# Fitting a minibinder to a Dabb family protein

The starting design is a 75-residue minibinder with three helices, set against a Dabb family protein from Dokdonia, or possibly one domain of it.

Target sequence: MKLSVALFVLIITLGCSQENTTSTREISKQEMKHTRQLRHMVLFKFNEESTIQEIEKIVTDFSTLPSQIKSIKDYEWGLHKSAEDLNKGFTHAFLLTFDSQDGLDTYLPHTAHQNFVASIQPHIADVMVIDYWTN

Starting binder: QFRIKIKTKNSRIRKKFEQLQKVIEEMEEQGMPTDYAREQARKIAKRIEDGEDEDAILEDLKKYISLFEKLMKHV

Modelled complex:
Amino acid sequence: MKLSVALFVLIITLGCSQENTTSTREISKQEMKHTRQLRHMVLFKFNEESTIQEIEKIVTDFSTLPSQIKSIKDYEWGLHKSAEDLNKGFTHAFLLTFDSQDGLDTYLPHTAHQNFVASIQPHIADVMVIDYWTN
Amino acid sequence: QFRIKIKTKNSRIRKKFEQLQKVIEEMEEQGMPTDYAREQARKIAKRIEDGEDEDAILEDLKKYISLFEKLMKHV
Repeated sequence: MKLSVALFVLIITLGCSQENTTSTREISKQEMKHTRQLRHMVLFKFNEESTIQEIEKIVTDFSTLPSQIKSIKDYEWGLHKSAEDLNKGFTHAFLLTFDSQDGLDTYLPHTAHQNFVASIQPHIADVMVIDYWTN
Repeated sequence: QFRIKIKTKNSRIRKKFEQLQKVIEEMEEQGMPTDYAREQARKIAKRIEDGEDEDAILEDLKKYISLFEKLMKHV
């Protein structure tokens, strides 16, 4: 009766494989949920009348918003540097990071943000906004 | 209510000026400061009264409508 011992060992092996597969799927789903972030990218084109000092103040004021609006999880900005003139006159880029749509939805109506937007209106010729989820 | 009256025979200017005023009203309803936008509307109304170039006025009206909508909704 040597067949009964072989069947017992096979059952143990199958049970272990099933548990590992389930654990792996749950961990992967959790990791994807925690790693997705919302990027809010803002590009400014300034009026020809805007002075260097006025533009520098706008950069300073935007850079202060992360300390005033807790839903902003990360912030960076930079100047256009491409060798070709493909920027269409947009010279300044600002990238804000939120953990969720709720973070962005809190930022947009926030008093500090609305006061900033009102203050820059005289100096902005155009704006471009790109929102995306990270992968 | 925040309505500036204008007198013009140009129906395109009248329609665009009304659009600009609707955008400013929407900004106010959302609680945004409107002082700059109102000032620009008043300046354009004076340019219309003074008989300035109508194509330049239309260009500036389109510019402000687009800019204020973008800033209000998306920045």

The structures and binding outcomes here all come from a computer model's assessment of the interface, not from experiment.

The binder's Met32, Pro33 and Tyr36 lie along the target's helical stretch from Gln114 to Pro122. Its third helix presents Leu67, Phe68, Lys70 and Leu71 to target residues between Gln121 and Val127, with Lys70 forming a salt bridge to Asp126. Its terminal Val75 reaches the target's strands.

Each variant is made from, and compared with, the best design so far, called the reference.

## Variant 1

The binder's Met32 touches target Gln114 and Val117, and its Leu71 touches target Gln121 and Val127. What happens with phenylalanine in place of Met32 and glutamate in place of Leu71?

Prediction: The variant ranks lower, with no reliable binding pose. Burying a charge near Val127 may be costly, but the two mutations cannot be judged separately.

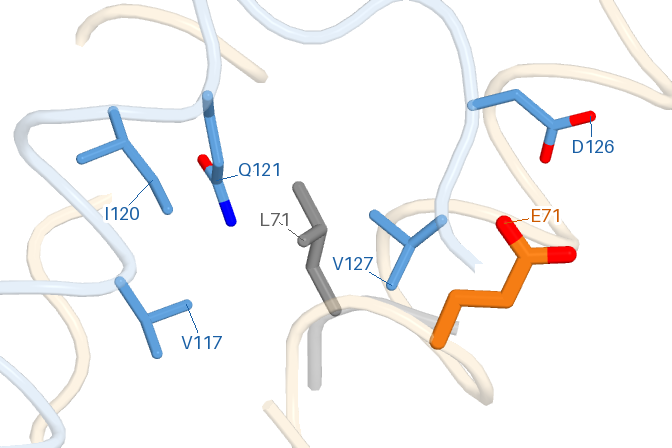
Glutamate in place of Leu71 near target Val117, Gln121 and Val127, with the old side chain gray, the new one orange and target residues blue. Throughout, dashed lines are the polar contacts of just the one model drawn; the text follows the consensus of the predictions, so the two can differ.

## Variant 2

Lys7, in a binder loop, has no lasting target contact. Does glutamate in place of Lys7 matter?

Prediction: The ranking is about level, and the reference stays. Glu7 also makes no steady contact, which probably explains the tolerance. Elsewhere, binder His74 gains a backbone hydrogen bond to target His40.

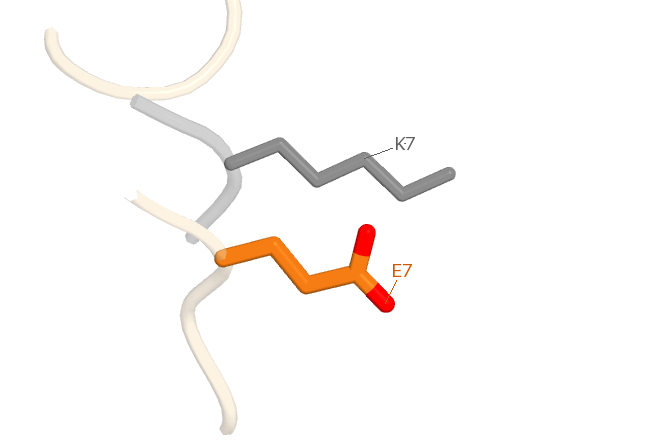
Glutamate in place of Lys7, with no target residue near enough to show.

## Variant 3

The binder's Leu67 rests against target Ile124. How does isoleucine in place of Leu67 fare?

Prediction: It ranks higher and becomes the reference. Ile67 touches both Ile124 and Asp126 of the target, while binder Leu71 adds target Ile120. Branching closer to the backbone may seat this helix more snugly.

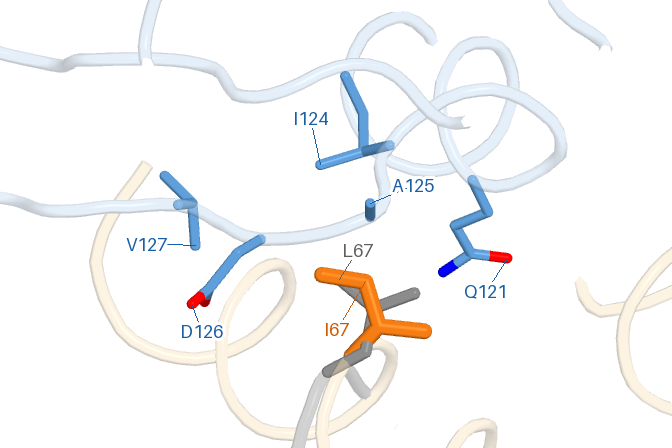
Isoleucine in place of Leu67 beside target Ile124, Ala125 and Asp126.

## Variant 4

The binder's Val75 nestles among target Val42, Phe44, Val117 and Val127, with backbone hydrogen bonds to His40 and Tyr107. What does asparagine in place of Val75 do?

Prediction: This variant ranks far lower. Asn75 makes backbone hydrogen bonds to target His40 and His113 but keeps only Val117 of the hydrophobic contacts, and binder Met32 loses target Ala118. A polar amide seems poorly suited to this greasy pocket.

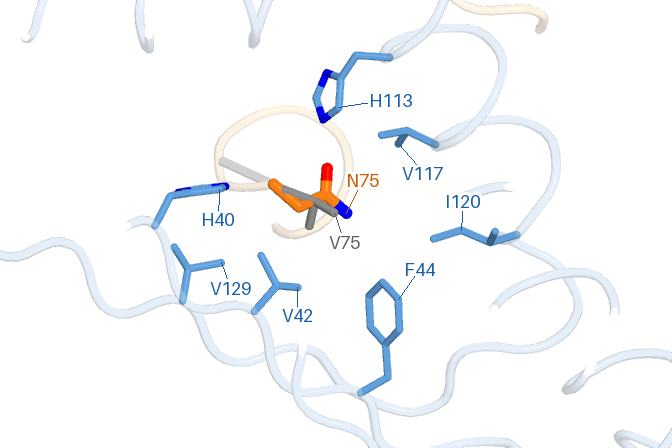
Asparagine in place of Val75 among target His40, Val42, Phe44, His113 and Val117.

## Variant 5

The binder's Met27 grazes target Gln121, and its Met32 now lies on target Val117 and Ala118. What follows from lysine in place of Met27 and tyrosine in place of Met32?

Prediction: The pair ranks lower. Lys27 finds no steady partner. Tyr32 hydrogen-bonds to the backbone of target Leu108 and touches Gln114 and Val117, but not Ala118. The new bond apparently fails to offset the costs, which could come from either mutation.

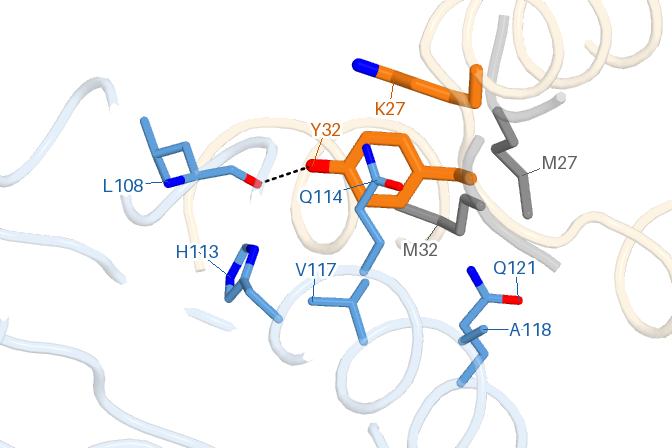
Tyrosine in place of Met32 and lysine in place of Met27, near target Leu108, Gln114, Val117 and Gln121.

## Variant 6

The binder's Leu71 contacts target Ile120, Gln121, Ile124 and Val127. What comes of glycine in place of Leu71?

Prediction: The design ranks much lower, and the model cannot place it with confidence. Glycine removes the side chain and tends to destabilize helices, so both packing and helix shape may suffer.

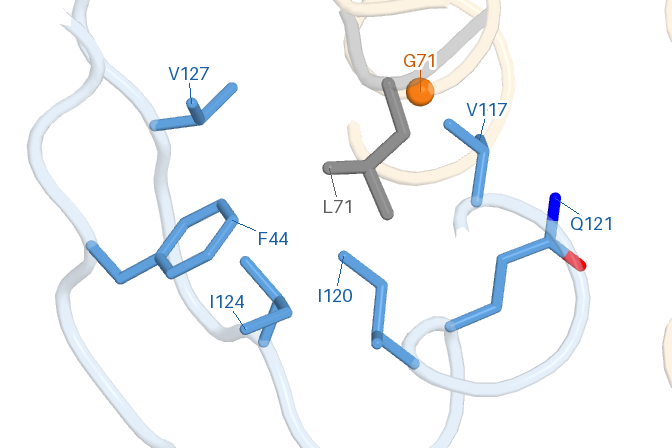
Glycine in place of Leu71, overlaid on the reference pose near target Ile120, Gln121, Ile124 and Val127.

## Variant 7

Against those same four target residues, how does valine in place of the binder's Leu71 compare?

Prediction: Valine ranks lower. It touches target Val117 and Gln121 but misses Ile120, Ile124 and Val127, although binder Ile67 picks up target Ala125. Together with the glycine result, this suggests that the site needs reach as well as hydrophobicity.

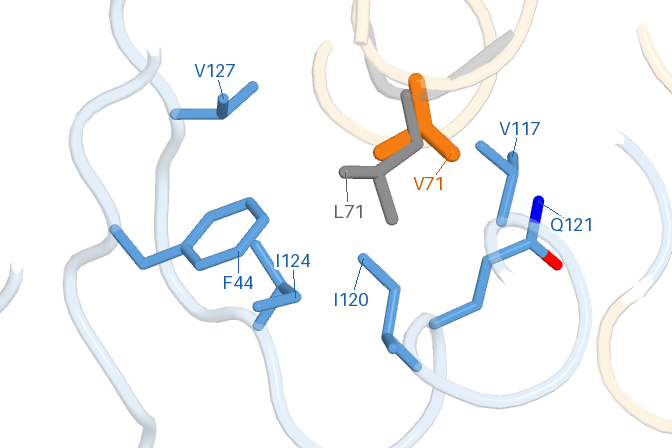
Valine in place of Leu71 facing target Val117, Ile120, Gln121 and Val127.

## Variant 8

In the reference, binder His74 makes a backbone hydrogen bond to target His40. What is the effect of tyrosine in place of His74?

Prediction: The variant ranks higher, and Tyr74 is carried forward. It only brushes target His40, Leu108 and Val129, and the hydrogen bond is gone, so the contacts do not explain the gain.

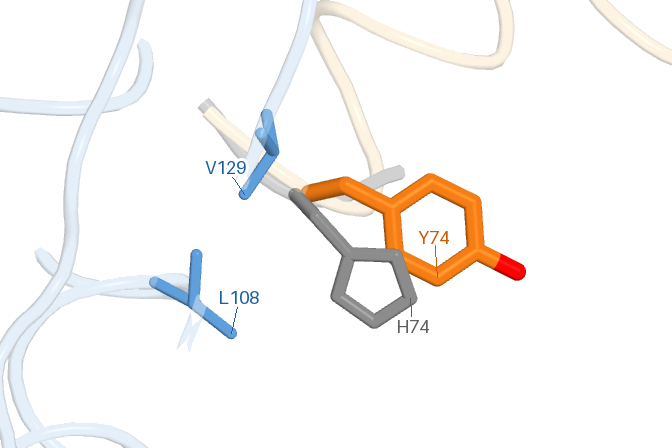
Tyrosine in place of His74 near target Leu108 and Val129.

## Variant 9

The binder's Tyr74 lightly touches target His40, Leu108 and Val129. How does serine in place of Tyr74 perform?

Prediction: Serine ranks lower. It sits against target Val129 alone. A hydroxyl on a short side chain seems unable to replace tyrosine's wider coverage.

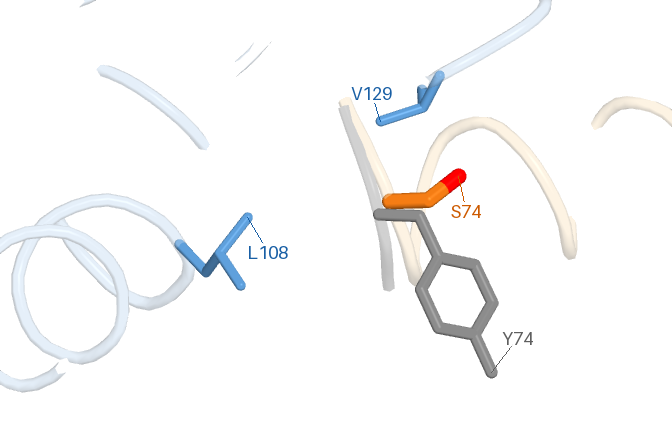
Serine in place of Tyr74 near target Leu108 and Val129.

## Variant 10

Ala37, in the binder's second helix, just reaches target Gln121. What happens with glutamate in place of Ala37?

Prediction: The result ranks far lower. Glu37 presses against target Gln121, while binder Leu71 loses target Ile120. A longer, charged side chain may crowd Gln121 and disturb the neighboring packing.

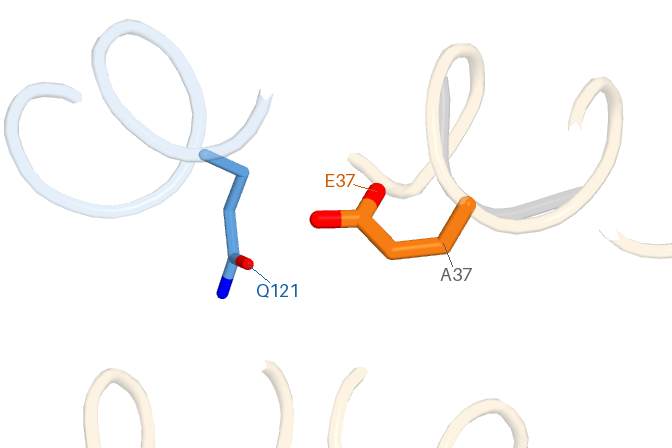
Glutamate in place of Ala37 beside target Gln121.

## Variant 11

With binder Tyr74 skimming target His40, Leu108 and Val129, what does phenylalanine in place of Tyr74 change?

Prediction: It ranks lower. Phe74 contacts only target Val129. Since histidine, serine and phenylalanine all trail tyrosine, the ring and hydroxyl may be needed together, though no hydrogen bond from that hydroxyl is seen.

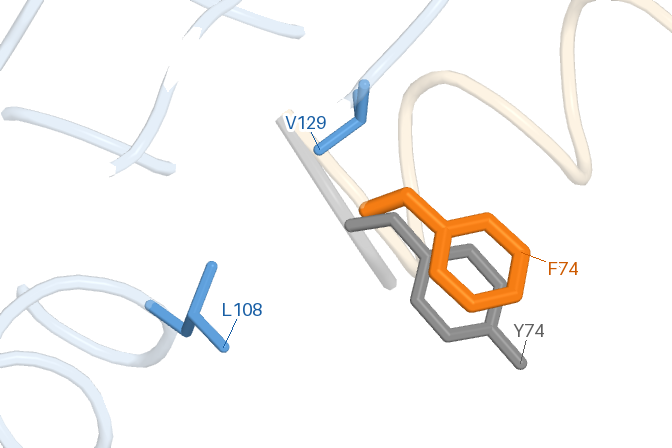
Phenylalanine in place of Tyr74 near target Leu108 and Val129.

## Variant 12

The binder's Tyr36 lies against target Gln121 and Pro122. How does tryptophan in place of Tyr36 fare?

Prediction: The ranking hardly moves, so Tyr36 stays. Trp36 touches the same two target residues, suggesting that either aromatic face can cover them.

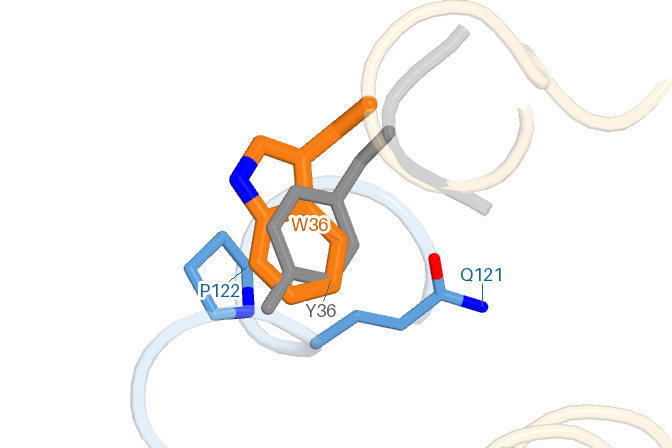
Tryptophan in place of Tyr36 against target Gln121 and Pro122.

## Variant 13

The binder's Met27 and Gln30 make glancing contact with target Gln121 and Gln114, respectively. What results from glutamine in place of Met27 and asparagine in place of Gln30?

Prediction: Together they rank higher, and both enter the reference. Gln27 hydrogen-bonds to target Gln121, Asn30 still grazes target Gln114, and binder Pro33 gains target Asn115. Pairing two glutamine amides plausibly helps, but neither mutation is tested alone.

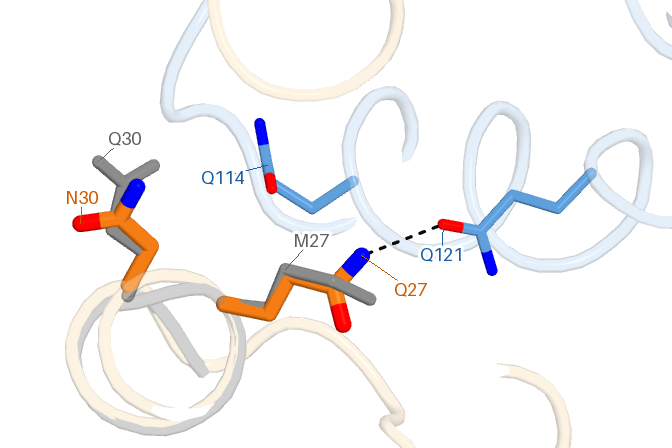
Glutamine in place of Met27 and asparagine in place of Gln30, near target Gln114 and Gln121.

## Variant 14

The binder's Asn30 brushes target Gln114, and its Phe68 leans on target Gln121. What about methionine in place of Asn30 with leucine in place of Phe68?

Prediction: This combination ranks much lower. Both new residues keep their predecessors' contacts, but binder Gln27 loses its hydrogen bond to target Gln121. That loss may matter, though this variant alone cannot show which mutation causes it.

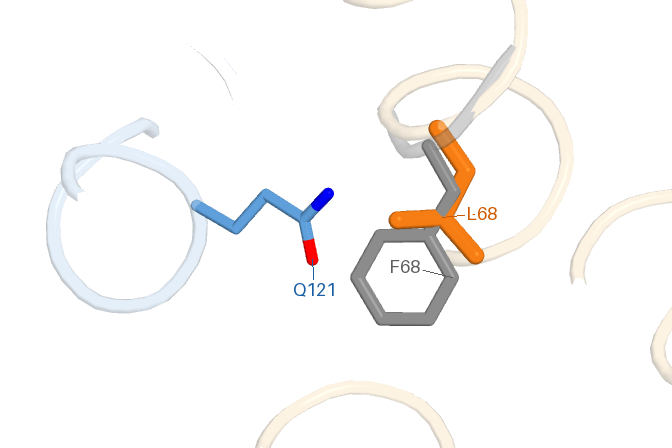
Leucine in place of Phe68 beside target Gln121.

## Variant 15

The binder's Ile67 now meets target Ala125 and Asp126, while its Val75 fills the pocket of target Val42, Phe44, Val117 and Val127. What happens with phenylalanine in place of Ile67 and histidine in place of Val75?

Prediction: The variant ranks far lower and has no dependable pose. Histidine may be too large and polar for the pocket, but the ring at position 67 could also be responsible.

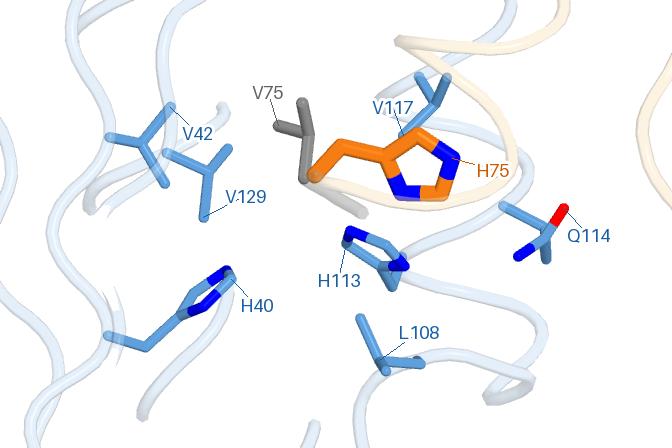
Histidine in place of Val75 near target His40, Val42, His113 and Val117.

## Variant 16

The binder's Phe68 contacts target Gln121. What does leucine in place of Phe68 do on its own?

Prediction: Alone, it ranks far lower. Leu68 still touches target Gln121, yet the hydrogen bond from binder Gln27 again disappears. This mutation is enough to account for variant 14, perhaps because the flat ring holds Gln121 in position for its partners.

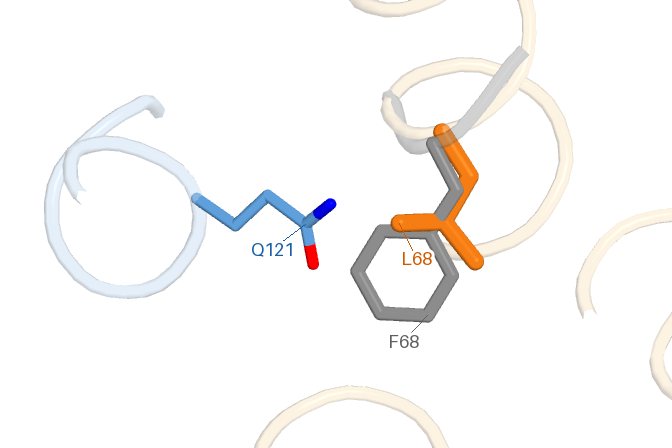
Leucine in place of Phe68, as a single mutation, next to target Gln121.

## Variant 17

The binder's Gln21 has no steady target contact, while its Phe68 meets target Gln121. How does asparagine in place of Gln21 combine with leucine in place of Phe68?

Prediction: The pair ranks far lower. Asn21 finds no partner and Leu68 stays on target Gln121. Binder Gln27 loses its hydrogen bond, binder Leu71 loses target Ile120, and binder Val75 loses target Val117. Given variant 16, Leu68 is the likely main cause.

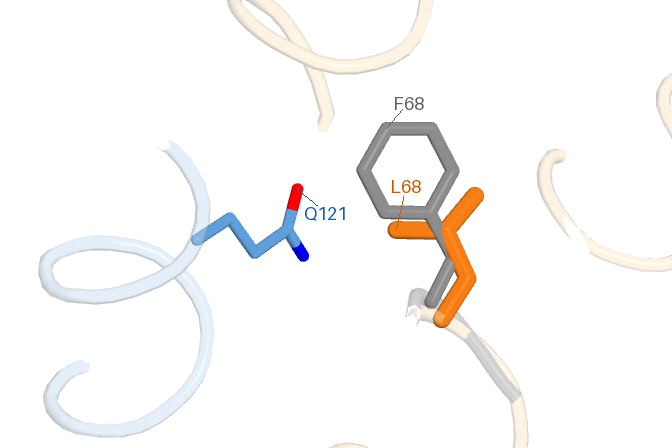
Leucine in place of Phe68 facing target Gln121.

## Variant 18

Glu29, in the binder's first helix, makes no persistent target contact. Does arginine in place of Glu29 make a difference?

Prediction: It ranks about the same, leaving the reference unchanged. Arg29 also finds no steady partner, so the charge here appears to matter little.

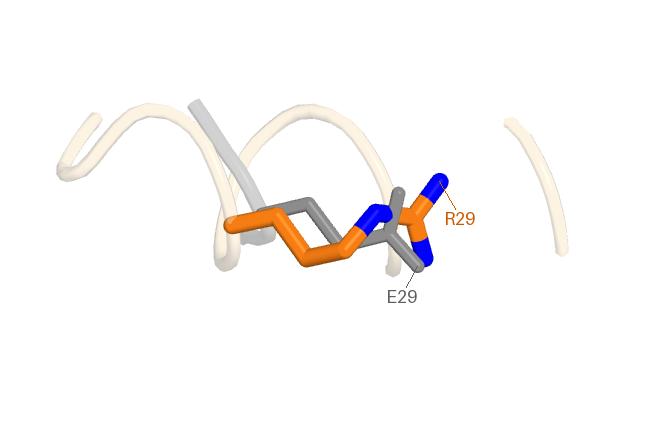
Arginine in place of Glu29, with no target residue close enough to draw.

## What the target wants

The best design is variant 13, which carries Gln27, Asn30, Ile67 and Tyr74. It ranks far higher than the start, with a confidently predicted interface.

Final binder: QFRIKIKTKNSRIRKKFEQLQKVIEEQEENGMPTDYAREQARKIAKRIEDGEDEDAILEDLKKYISIFEKLMKYV

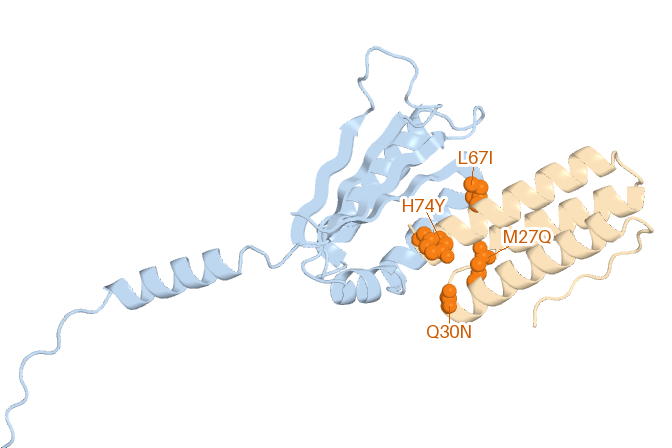
The final complex, with the target pale blue, the binder pale orange and side chains that differ from the start as orange spheres.

The predictions favor two hydrophobic anchors on the binder: a compact valine at 75 for the pocket of target Val42, Phe44, Val117 and Val127, and a leucine at 71 to reach target Ile120 and Ile124.

Around target Gln121, they favor phenylalanine at binder position 68, tyrosine or tryptophan at 36, and alanine over glutamate at 37. Glutamine at 27 supplies a hydrogen bond, although its benefit is seen only together with Asn30.

Elsewhere on the binder, isoleucine is preferred to leucine at 67, and tyrosine leads the residues tried at 74. The best design also retains Met32 and Pro33 along the target helix and the salt bridge from Lys70 to target Asp126, none of which is tested in isolation.

The predictions argue against a polar residue at binder position 75, a shorter side chain at 71, a bulky acid at 37 and leucine at 68. Reversing the charge at 7 or 29, away from the interface, makes little difference to predicted binding.